# Substitutions in a Minibinder Against the TrpR-like Protein YerC/YecD

The target is the bacterial TrpR-like protein YerC/YecD; the sequence shown may be one domain of it.

Target sequence: MAESVTEPRVGGPEDVMALCEALLTLRDGEEMRRFLRDLTTPGEMQALAERWRVARLLAEGEKSYREISADTGVSTTTVTRVARFLTQEEHQGYRLVLDRLKEQG

Starting binder sequence: GLSDEEENEFKMEVVAYAEELEPEMIEILAGIYGLSPSEVSAATDLFFARVDYILETVEDVEEAIEAAREAAAEVIEIAIREKRRRQ

The predicted pose of the binder on its target:
């Protein structure tokens, strides 16, 4: 970025990476649940949990977007957005975690 | 009708286009018209609610994409009008 740019807004790339590093210190699901609870509103937590459930259902490959939407109550647009991240986005965070969980089971 | 795979492909194409419109809407609303983060969020929520309606009522990709463009423009106008009324 150019030197003339003012101080980046809170929540920019450095703050995101600091959050990621904090998450890496957590040792189990109970510690993770506590930290996520402090970070989020109930609605934000619900939205995150919903997207992860949708990602898992999409990865099973048994249901259409419409069926997943009906079964979960999550909008078709949101299901489709999760599907884009699962199949087309280069970051592949959902795939990474799904693959690791599959190795544990 | 369309097969499940054809419906999924249709939806993915339309949603991909809608997601490309979102940052442009945000720049207009926040960057040009100075709407607050909460006002911008309300506008983008309304836009994607319109996209849900398009996905349920339109079967042609090009028609759906045009409807999404029109929805984005209408939502921008609504959000700007709402801001002016509050001032």
């Amino acid at each position: 970025m150019a030197e003339s740019v003012t101080e980046p807004r809170v929540g920019g790339p450095e703050d995101v990476m600091a959050l990621c590093e904090a998450l890496l210190t957590l040792r189990d699901g109970e510690e993770m649940r506590r930290f996520l609870r402090d970070l989020t509103t109930p609605g934000e937590m619900q939205a995150l949990a919903e997207r992860w459930r949708v990602a898992r259902l999409l990865a099973e490959g048994e249901k259409s977007y419409r069926e997943i939407s009906a079964d979960t109550g999550v909008s078709t647009t949101t299901v489709t957005r999760v599907a884009r991240f699962l199949t087309q986005e280069e970051h592949q965070g959902y795939r990474l975690v799904l693959d690791r969980l599959k190795e544990q089971g | 009708g369309l097969s499940d795979e054809e419906e999924n492909e249709f939806k993915m194409e339309v949603v991909a286009y809608a997601e490309e419109l979102e940052p442009e809407m945000i720049e207009i609303l926040a960057g040009i018209y100075g709407l607050s983060p909460s006002e911008v969020s309300a506008a983008t929520d309304l836009f994607f609610a319109r996209v849900d309606y398009i996905l349920e009522t339109v079967e042609d990709v090009e028609e759906a994409i045009e409807a999404a463009r029109e929805a984005a423009a209408e939502v921008i106008e609504i959000a700007i009008r709402e801001k002016r009324r509050r001032q």

Every structure and every binding outcome described here is computed, not measured in a laboratory.

## 1. Val51Glu

The first substitution replaces Val51, in the binder's second helix, with glutamate. In the starting design, this valine makes only marginal contact with target Thr77.

Binding to the target is assessed for the Val51Glu variant, and the variant is predicted to bind less strongly than the running best, which remains the starting design. The model does not place Glu51 reliably, so its contacts are unknown. A likely reason is that a charged side chain suits this spot less well than a nonpolar one.

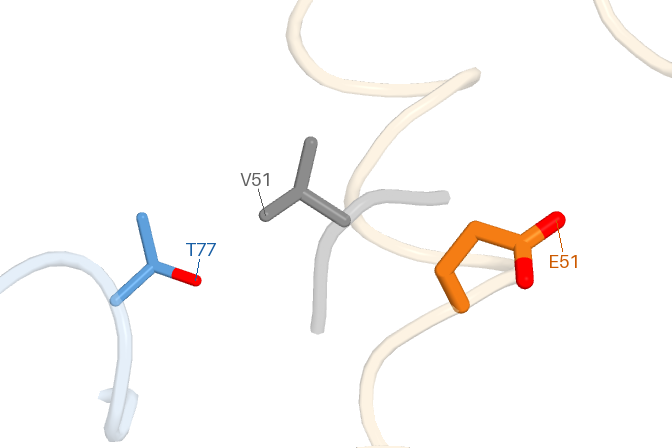
Close-up of Val51Glu laid onto the earlier design's pose, with the old side chain gray, the new one orange and target Thr77 blue. Throughout, dashed lines are the polar contacts of just the one model drawn; the text goes by what most predictions agree on, which may be fewer bonds.

## 2. Phe48Leu

Phe48, also in the second helix, packs against target Thr77 and Arg81. Here it becomes leucine.

If we introduce Phe48Leu, what we will see is looser binding, according to the prediction. The running best is unchanged. The new side chain has no dependable modelled position, but leucine is smaller and lacks the aromatic ring, which probably leaves Thr77 and Arg81 less well covered.

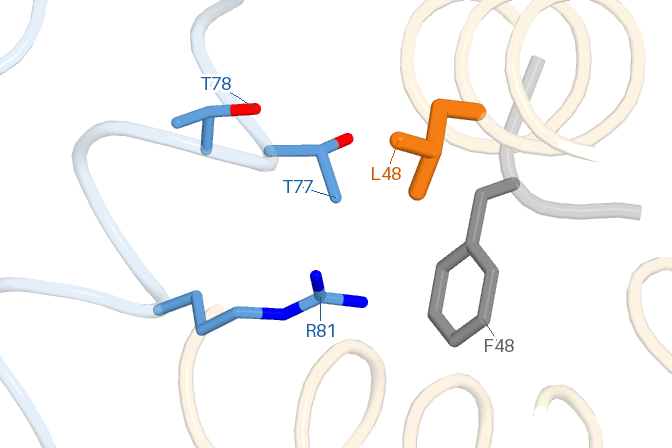
Close-up of Phe48Leu with target residues Thr77, Thr78 and Arg81.

## 3. Glu7Asp

Glu7 lies in the binder's first helix and forms a salt bridge with target Arg66. The substitution keeps the negative charge but shortens the side chain.

In silico, Glu7Asp should raise affinity for the target, and by a large margin. This design becomes the running best. Asp7 keeps the salt bridge and also packs against Arg66. Nearby, the backbone of binder Leu2 gains a hydrogen bond to Arg66, Leu55 reaches Thr76, and Lys11 no longer crowds Arg66 with its like charge, although Met12 loses contact with Gln88. The shorter acid probably fits more snugly against the arginine.

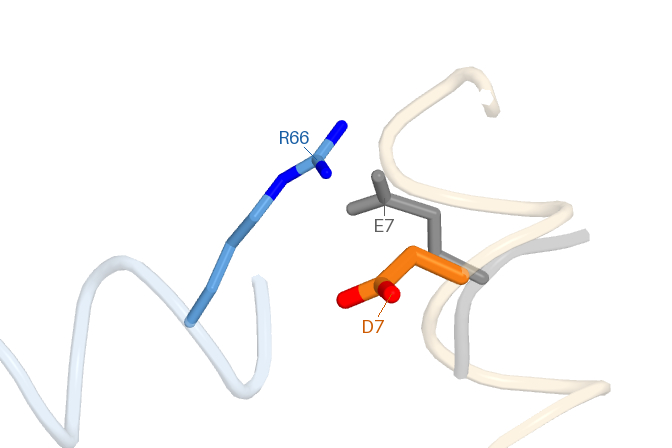
Close-up of Glu7Asp with target Arg66.

## 4. Lys11Leu

Lys11, one helical turn after Asp7, packs against target Tyr65, Thr76 and Thr80. Leucine removes its positive charge.

In the presence of Lys11Leu, binding to the target appears enhanced in the prediction, and the variant becomes the running best. Leu11 packs against Tyr65, Arg66 and Thr76, and the backbone of Leu55 gains a hydrogen bond to Arg66. There are losses too: the Leu2 backbone hydrogen bond to Arg66, a salt bridge from Asp4 to Arg66, and a backbone hydrogen bond from Asp52 to Thr77. The gain plausibly comes from placing a nonpolar side chain, rather than a second positive charge, beside Arg66 and the ring of Tyr65.

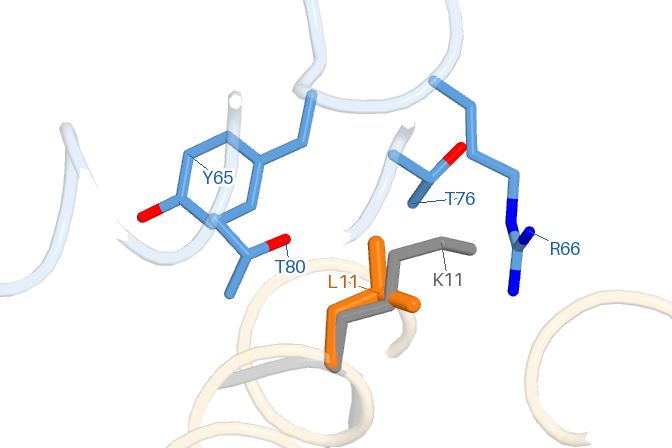
Close-up of Lys11Leu with target residues Tyr65, Arg66, Thr76 and Thr80.

## 5. Val15Trp

Val15, in the first helix, packs against target Thr77, Thr80 and Arg81. Tryptophan is far larger.

Binding to the target is assessed for the Val15Trp variant, which is predicted to bind much less strongly than the running best; the latter is retained. Trp15 touches the same three target residues, but its neighbors suffer: Ala16 loses Arg84, Glu19 no longer packs on Arg81, and Glu22 loses its salt bridge with Arg81. The added bulk probably pushes this part of the helix out of its favorable position.

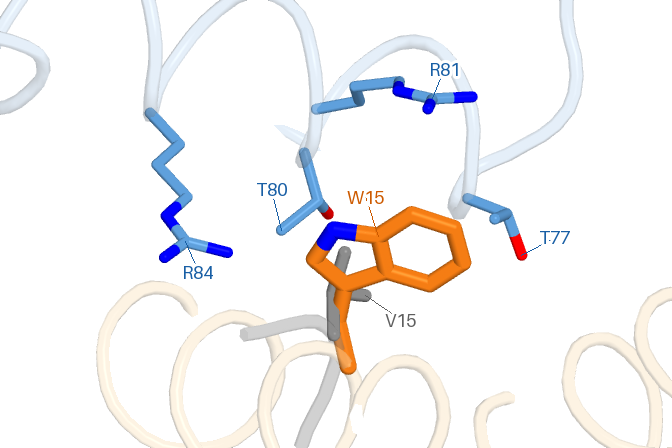
Close-up of Val15Trp with target residues Thr77, Thr80, Arg81 and Arg84.

## 6. Asp7Tyr/Leu11Gly/Glu19Leu/Leu55Lys

Four substitutions arrive together. Asp7 packs on and pairs with target Arg66; Leu11 packs on Tyr65, Arg66 and Thr76; Glu19 packs on and forms salt bridges with Arg81 and Arg84; and Leu55, in the second helix, packs on Thr77 while its backbone hydrogen-bonds to Arg66.

If we introduce all four, what we will see is much looser binding, the prediction suggests. The running best stands. None of the new side chains has a reliable modelled position. Losing two acids that face arginines is a plausible contributor, but the individual effects cannot be separated.

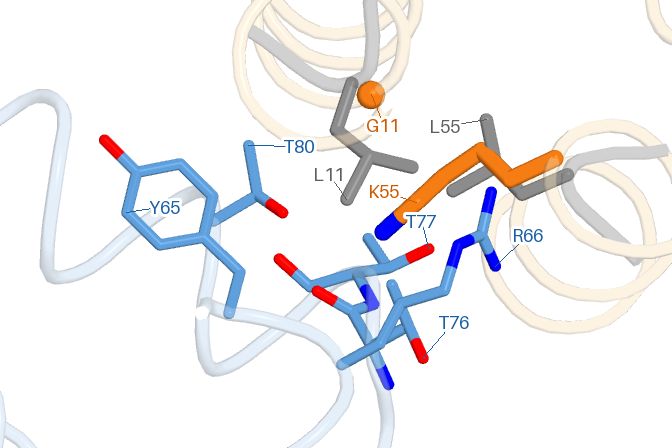
Close-up of Leu11Gly and Leu55Lys laid onto the earlier design's pose, with target residues Tyr65, Arg66, Thr76, Thr77 and Thr80.

## 7. Pro37Asp

Pro37, in the second helix, lies at the margin of the interface, with only slight contact to target Arg9.

In silico, Pro37Asp should not appreciably alter affinity for the target, and the running best is kept. Asp37 forms no lasting contact, despite a charge opposite to that of Arg9, and Leu55 loses its packing on Thr77. The position probably contributes too little for its chemistry to matter much.

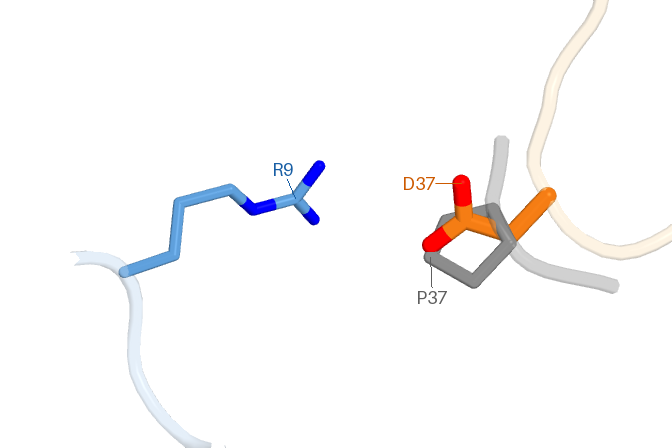
Close-up of Pro37Asp with target Arg9.

## 8. Pro37Phe

The same proline, with the same slight contact to target Arg9, is now replaced by a large aromatic residue.

In the presence of Pro37Phe, binding to the target appears essentially unaffected in the prediction. The running best does not change. Phe37 finds no stable partner on the target either, which again fits a position at the edge of the interface.

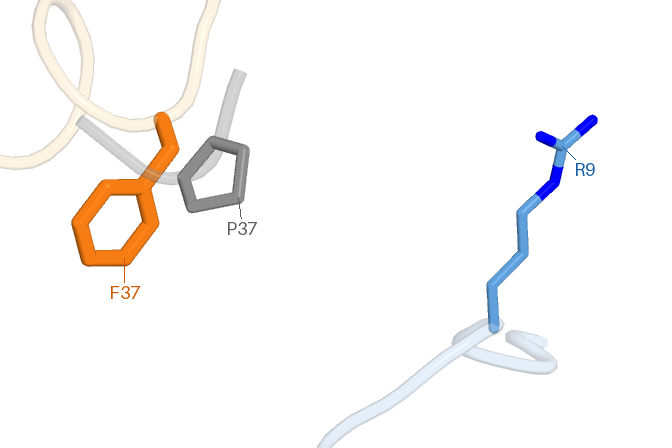
Close-up of Pro37Phe with target Arg9.

## 9. Asp4Ser/Ala16Arg/Glu22Ser/Asp52Tyr

Three of these substitutions fall in the first helix and one in the second. Asp4 packs on target Ser64, with its charge uncomfortably near Glu67; Ala16 packs on Arg84; Glu22 forms a salt bridge with Arg81; and the Asp52 side chain hydrogen-bonds to Thr77, including its backbone.

Binding to the target is assessed for the combined variant, which is predicted to bind far less strongly than the running best. The earlier design is kept. Ser4 has only slight contact with Ser64, Ser22 has no stable contact, and Tyr52 packs on Ser75 instead of bonding to Thr77. Arg16 hydrogen-bonds to Gln88 but brings like charge near Arg84. Leu11 and Val15 also lose packing on Thr76 and Thr77, respectively. Less negative and more positive charge facing the target's arginines may explain part of the loss, though no single substitution can be blamed.

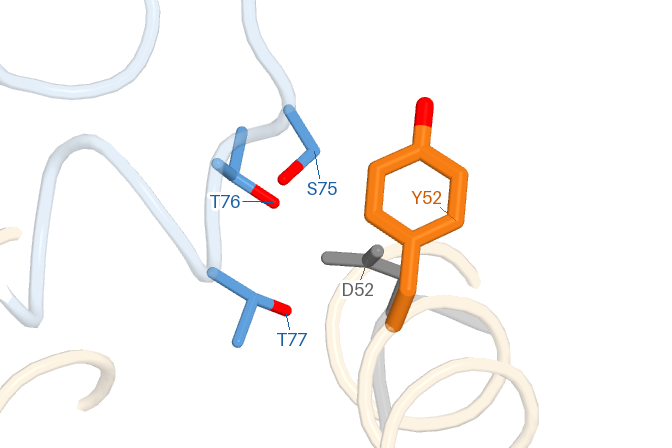
Close-up of Asp52Tyr with target residues Ser75, Thr76 and Thr77.

## 10. Leu11Tyr

Leu11 packs on target Tyr65, Arg66 and Thr76. Tyrosine adds a ring and a hydroxyl group.

If we introduce Leu11Tyr, what we will see is much looser binding, as modelled. Leu11 stays in the running best. Tyr11 keeps the old contacts and adds packing on Thr80 and a hydrogen bond to Arg66. However, Asp7 no longer packs on Arg66, and the Leu55 backbone loses its hydrogen bond there. The larger side chain probably disturbs neighbors whose contacts matter more than the new ones.

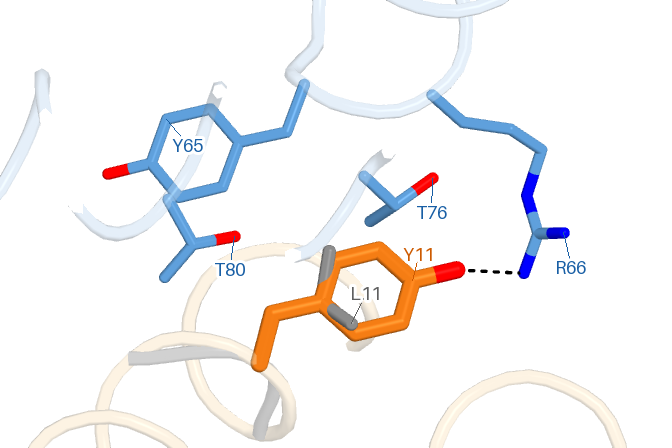
Close-up of Leu11Tyr with target residues Tyr65, Arg66, Thr76 and Thr80.

## 11. Met12Leu/Phe48Trp/Val51Met/Leu55Val

Met12, in the first helix, packs on target Tyr65, Ala83 and Arg84. The other three positions are in the second helix: Phe48 packs on Thr77 and Arg81, Val51 lightly contacts Thr77, and Leu55 packs on Thr77 while its backbone hydrogen-bonds to Arg66.

In silico, this combination should raise affinity for the target, and it becomes the running best. Leu12 retains only Tyr65, Trp48 keeps both of its partners, and Met51 still has marginal contact with Thr77. Val55 keeps the backbone hydrogen bond and packs on Thr76 as well as Thr77, while Asp52 gains packing on Thr77. The broader aromatic surface of tryptophan may help, but the gain belongs to the set as a whole.

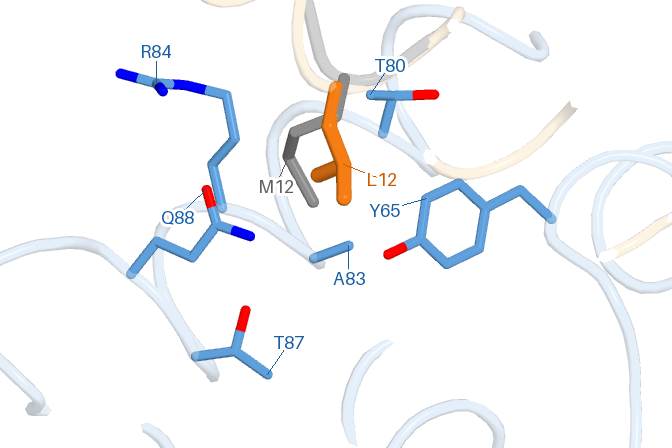
Close-up of Met12Leu with target residues Tyr65, Thr80, Ala83, Arg84, Thr87 and Gln88.

## 12. Asp45Asn

Asp45, in the second helix, has no stable contact with the target. Asparagine removes its charge while barely changing its size.

In the presence of Asp45Asn, binding to the target appears largely unaffected in the prediction, and the running best is retained. Asn45 makes no stable contact either, consistent with a position outside the interface.

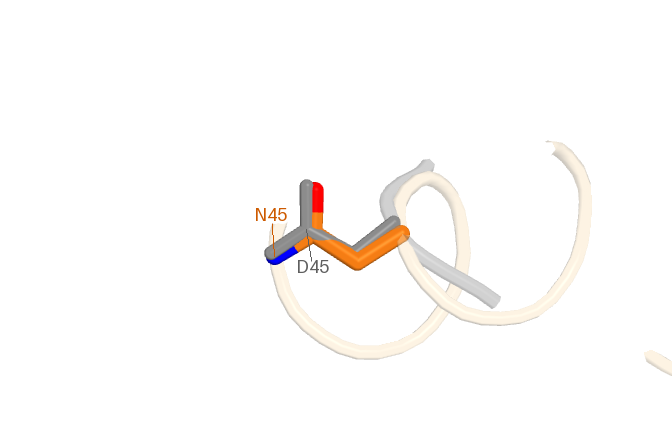
Close-up of Asp45Asn, with no target residue close enough to be drawn.

## 13. Val55Tyr

Val55 packs on target Thr76 and Thr77, and its backbone hydrogen-bonds to Arg66. The substitution introduces a much larger, aromatic side chain.

Binding to the target is assessed for the Val55Tyr variant, and the variant is predicted to bind less strongly than the running best, which keeps its valine. Tyr55 preserves the existing contacts and adds a hydrogen bond to Thr77, while Leu12 gains Ala83 and Arg84. In exchange, Val15 and Asp52 lose packing on Thr77, and Glu19 loses packing on Arg84. Bulk at this position probably displaces neighboring side chains.

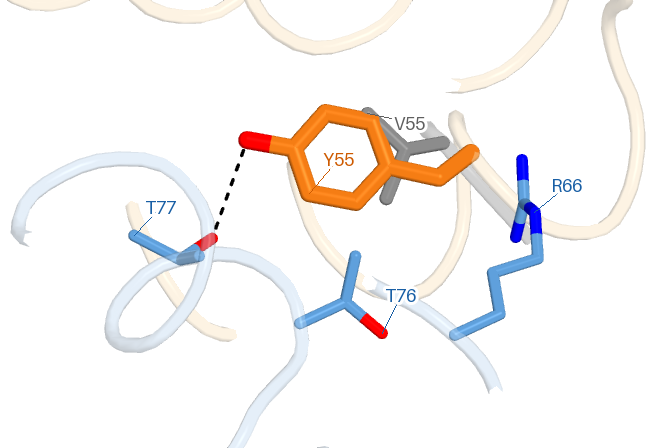
Close-up of Val55Tyr with target residues Arg66, Thr76 and Thr77.

## 14. Ala16Gly

Ala16 packs on target Arg84 from the first helix. Glycine removes its small side chain.

If we introduce Ala16Gly, what we will see is nearly steady binding, by prediction. The running best remains in place. Gly16 has only slight contact with Arg84, and Asp52 loses its hydrogen bond to the backbone of Thr77. These losses would suggest some weakening, so the contacts do not explain the result.

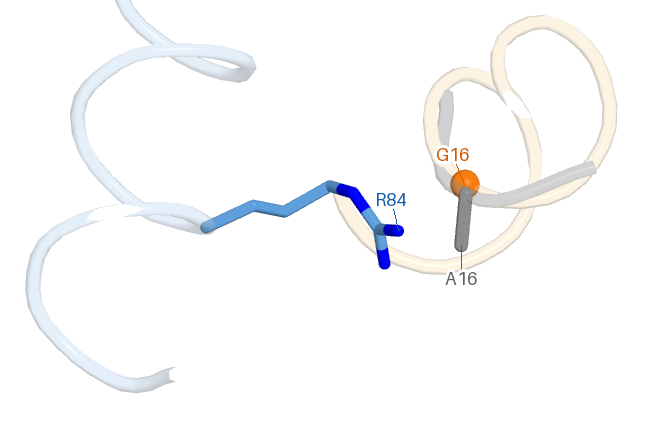
Close-up of Ala16Gly with target Arg84.

## 15. Glu59Ser

Glu59 sits in a loop of the binder, without stable contact to the target. Serine is smaller and uncharged.

In silico, Glu59Ser should not noticeably alter affinity for the target, and the running best carries on unchanged. Ser59 also lacks a stable contact, so there is little at this position for the interface to lose.

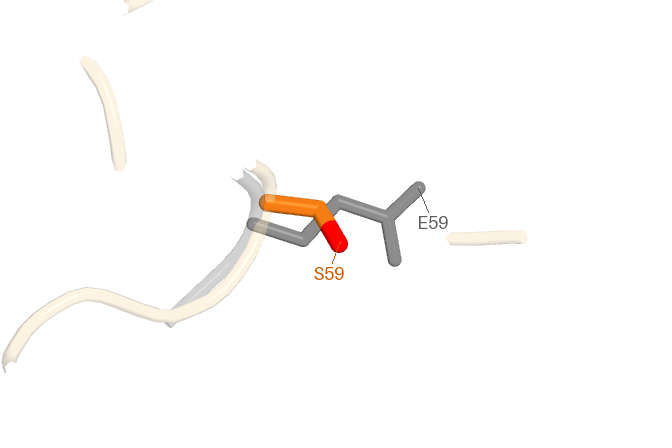
Close-up of Glu59Ser, with no target residue close enough to be drawn.

## 16. Asp7Glu/Leu12Pro/Asp52Glu/Glu56Met

Asp7 packs on and pairs with target Arg66, and Leu12 packs on Tyr65. In the second helix, Asp52 packs on Thr77 and hydrogen-bonds to it, including its backbone, while Glu56 forms a salt bridge with Arg66 and a hydrogen bond to Thr76.

In the presence of all four substitutions, binding to the target appears greatly diminished in the prediction, and the running best is kept. Glu7 and Pro12 retain their predecessors' contacts, and Glu52 packs on Ser75 and Thr76 and hydrogen-bonds to Thr76 and Thr77. Met56, however, has only slight contact with Arg66, Asp4 loses Ser64, and Asn8 loses its hydrogen bond to the backbone of Tyr65. Proline tends to disrupt helices and methionine cannot form a salt bridge, so both may contribute, but their shares are unknown.

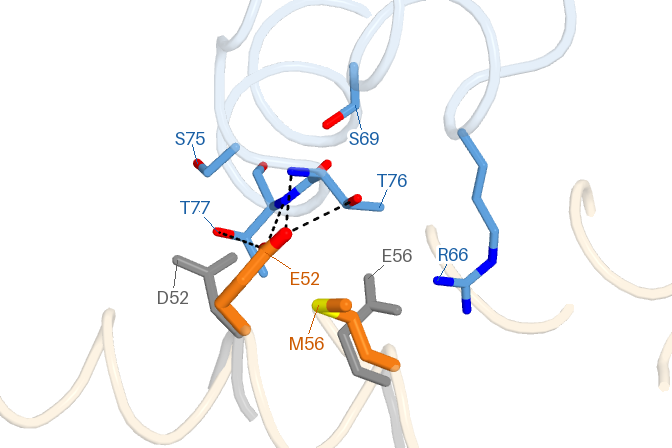
Close-up of Asp52Glu and Glu56Met with target residues Arg66, Ser69, Ser75, Thr76 and Thr77.

## The overall best design

The overall best design carries Glu7Asp, Lys11Leu and the set Met12Leu/Phe48Trp/Val51Met/Leu55Val. It is predicted to bind far more strongly than the starting design.

Final binder sequence: GLSDEEDNEFLLEVVAYAEELEPEMIEILAGIYGLSPSEVSAATDLFWARMDYIVETVEDVEEAIEAAREAAAEVIEIAIREKRRRQ

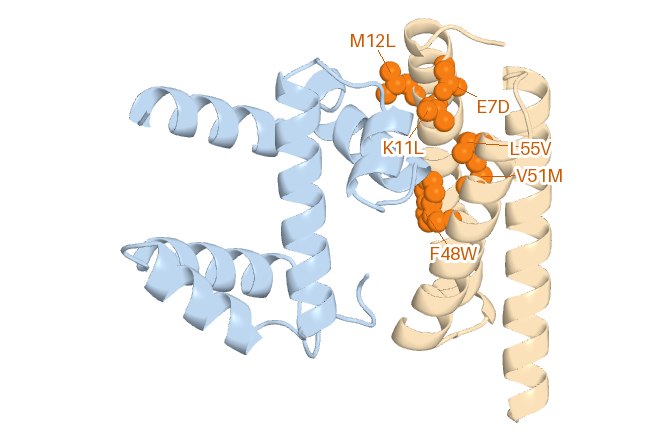
The whole final complex, with the target pale blue, the binder pale orange and the side chains that differ from the start shown as orange spheres.

## What this target wants from a binder

The predictions favor negative charge facing the target's arginines. Position 7 gives the clearest case: aspartate is preferred to glutamate against Arg66. Glu19 and Glu22, facing Arg81 and Arg84, and Glu56, facing Arg66, fit the same pattern, but they were replaced only in combinations.

Between these charges, the predictions favor nonpolar side chains of moderate size. Leucine at position 11 outperforms both lysine and tyrosine beside Tyr65 and Arg66. Valine is preferred to tryptophan at 15 and to tyrosine at 55. Position 48 is different: phenylalanine outperforms leucine over Thr77 and Arg81, and tryptophan appears in the best design, though its own effect was never isolated. Position 51 disfavors glutamate.

Asp52 offers hydrogen bonds to Thr77, and Asn8 offers one to the backbone of Tyr65. Keeping both seems prudent, although Asp52 was changed only alongside other residues and Asn8 was never changed.

The main things to avoid are excess bulk at 11, 15 and 55 and, more tentatively, added positive charge near the arginines or proline within the first helix. New contacts alone are a poor guide, since a larger side chain can gain some while costing its neighbors theirs. Positions 37, 45 and 59 tolerate the changes tried, so they offer little leverage on predicted affinity.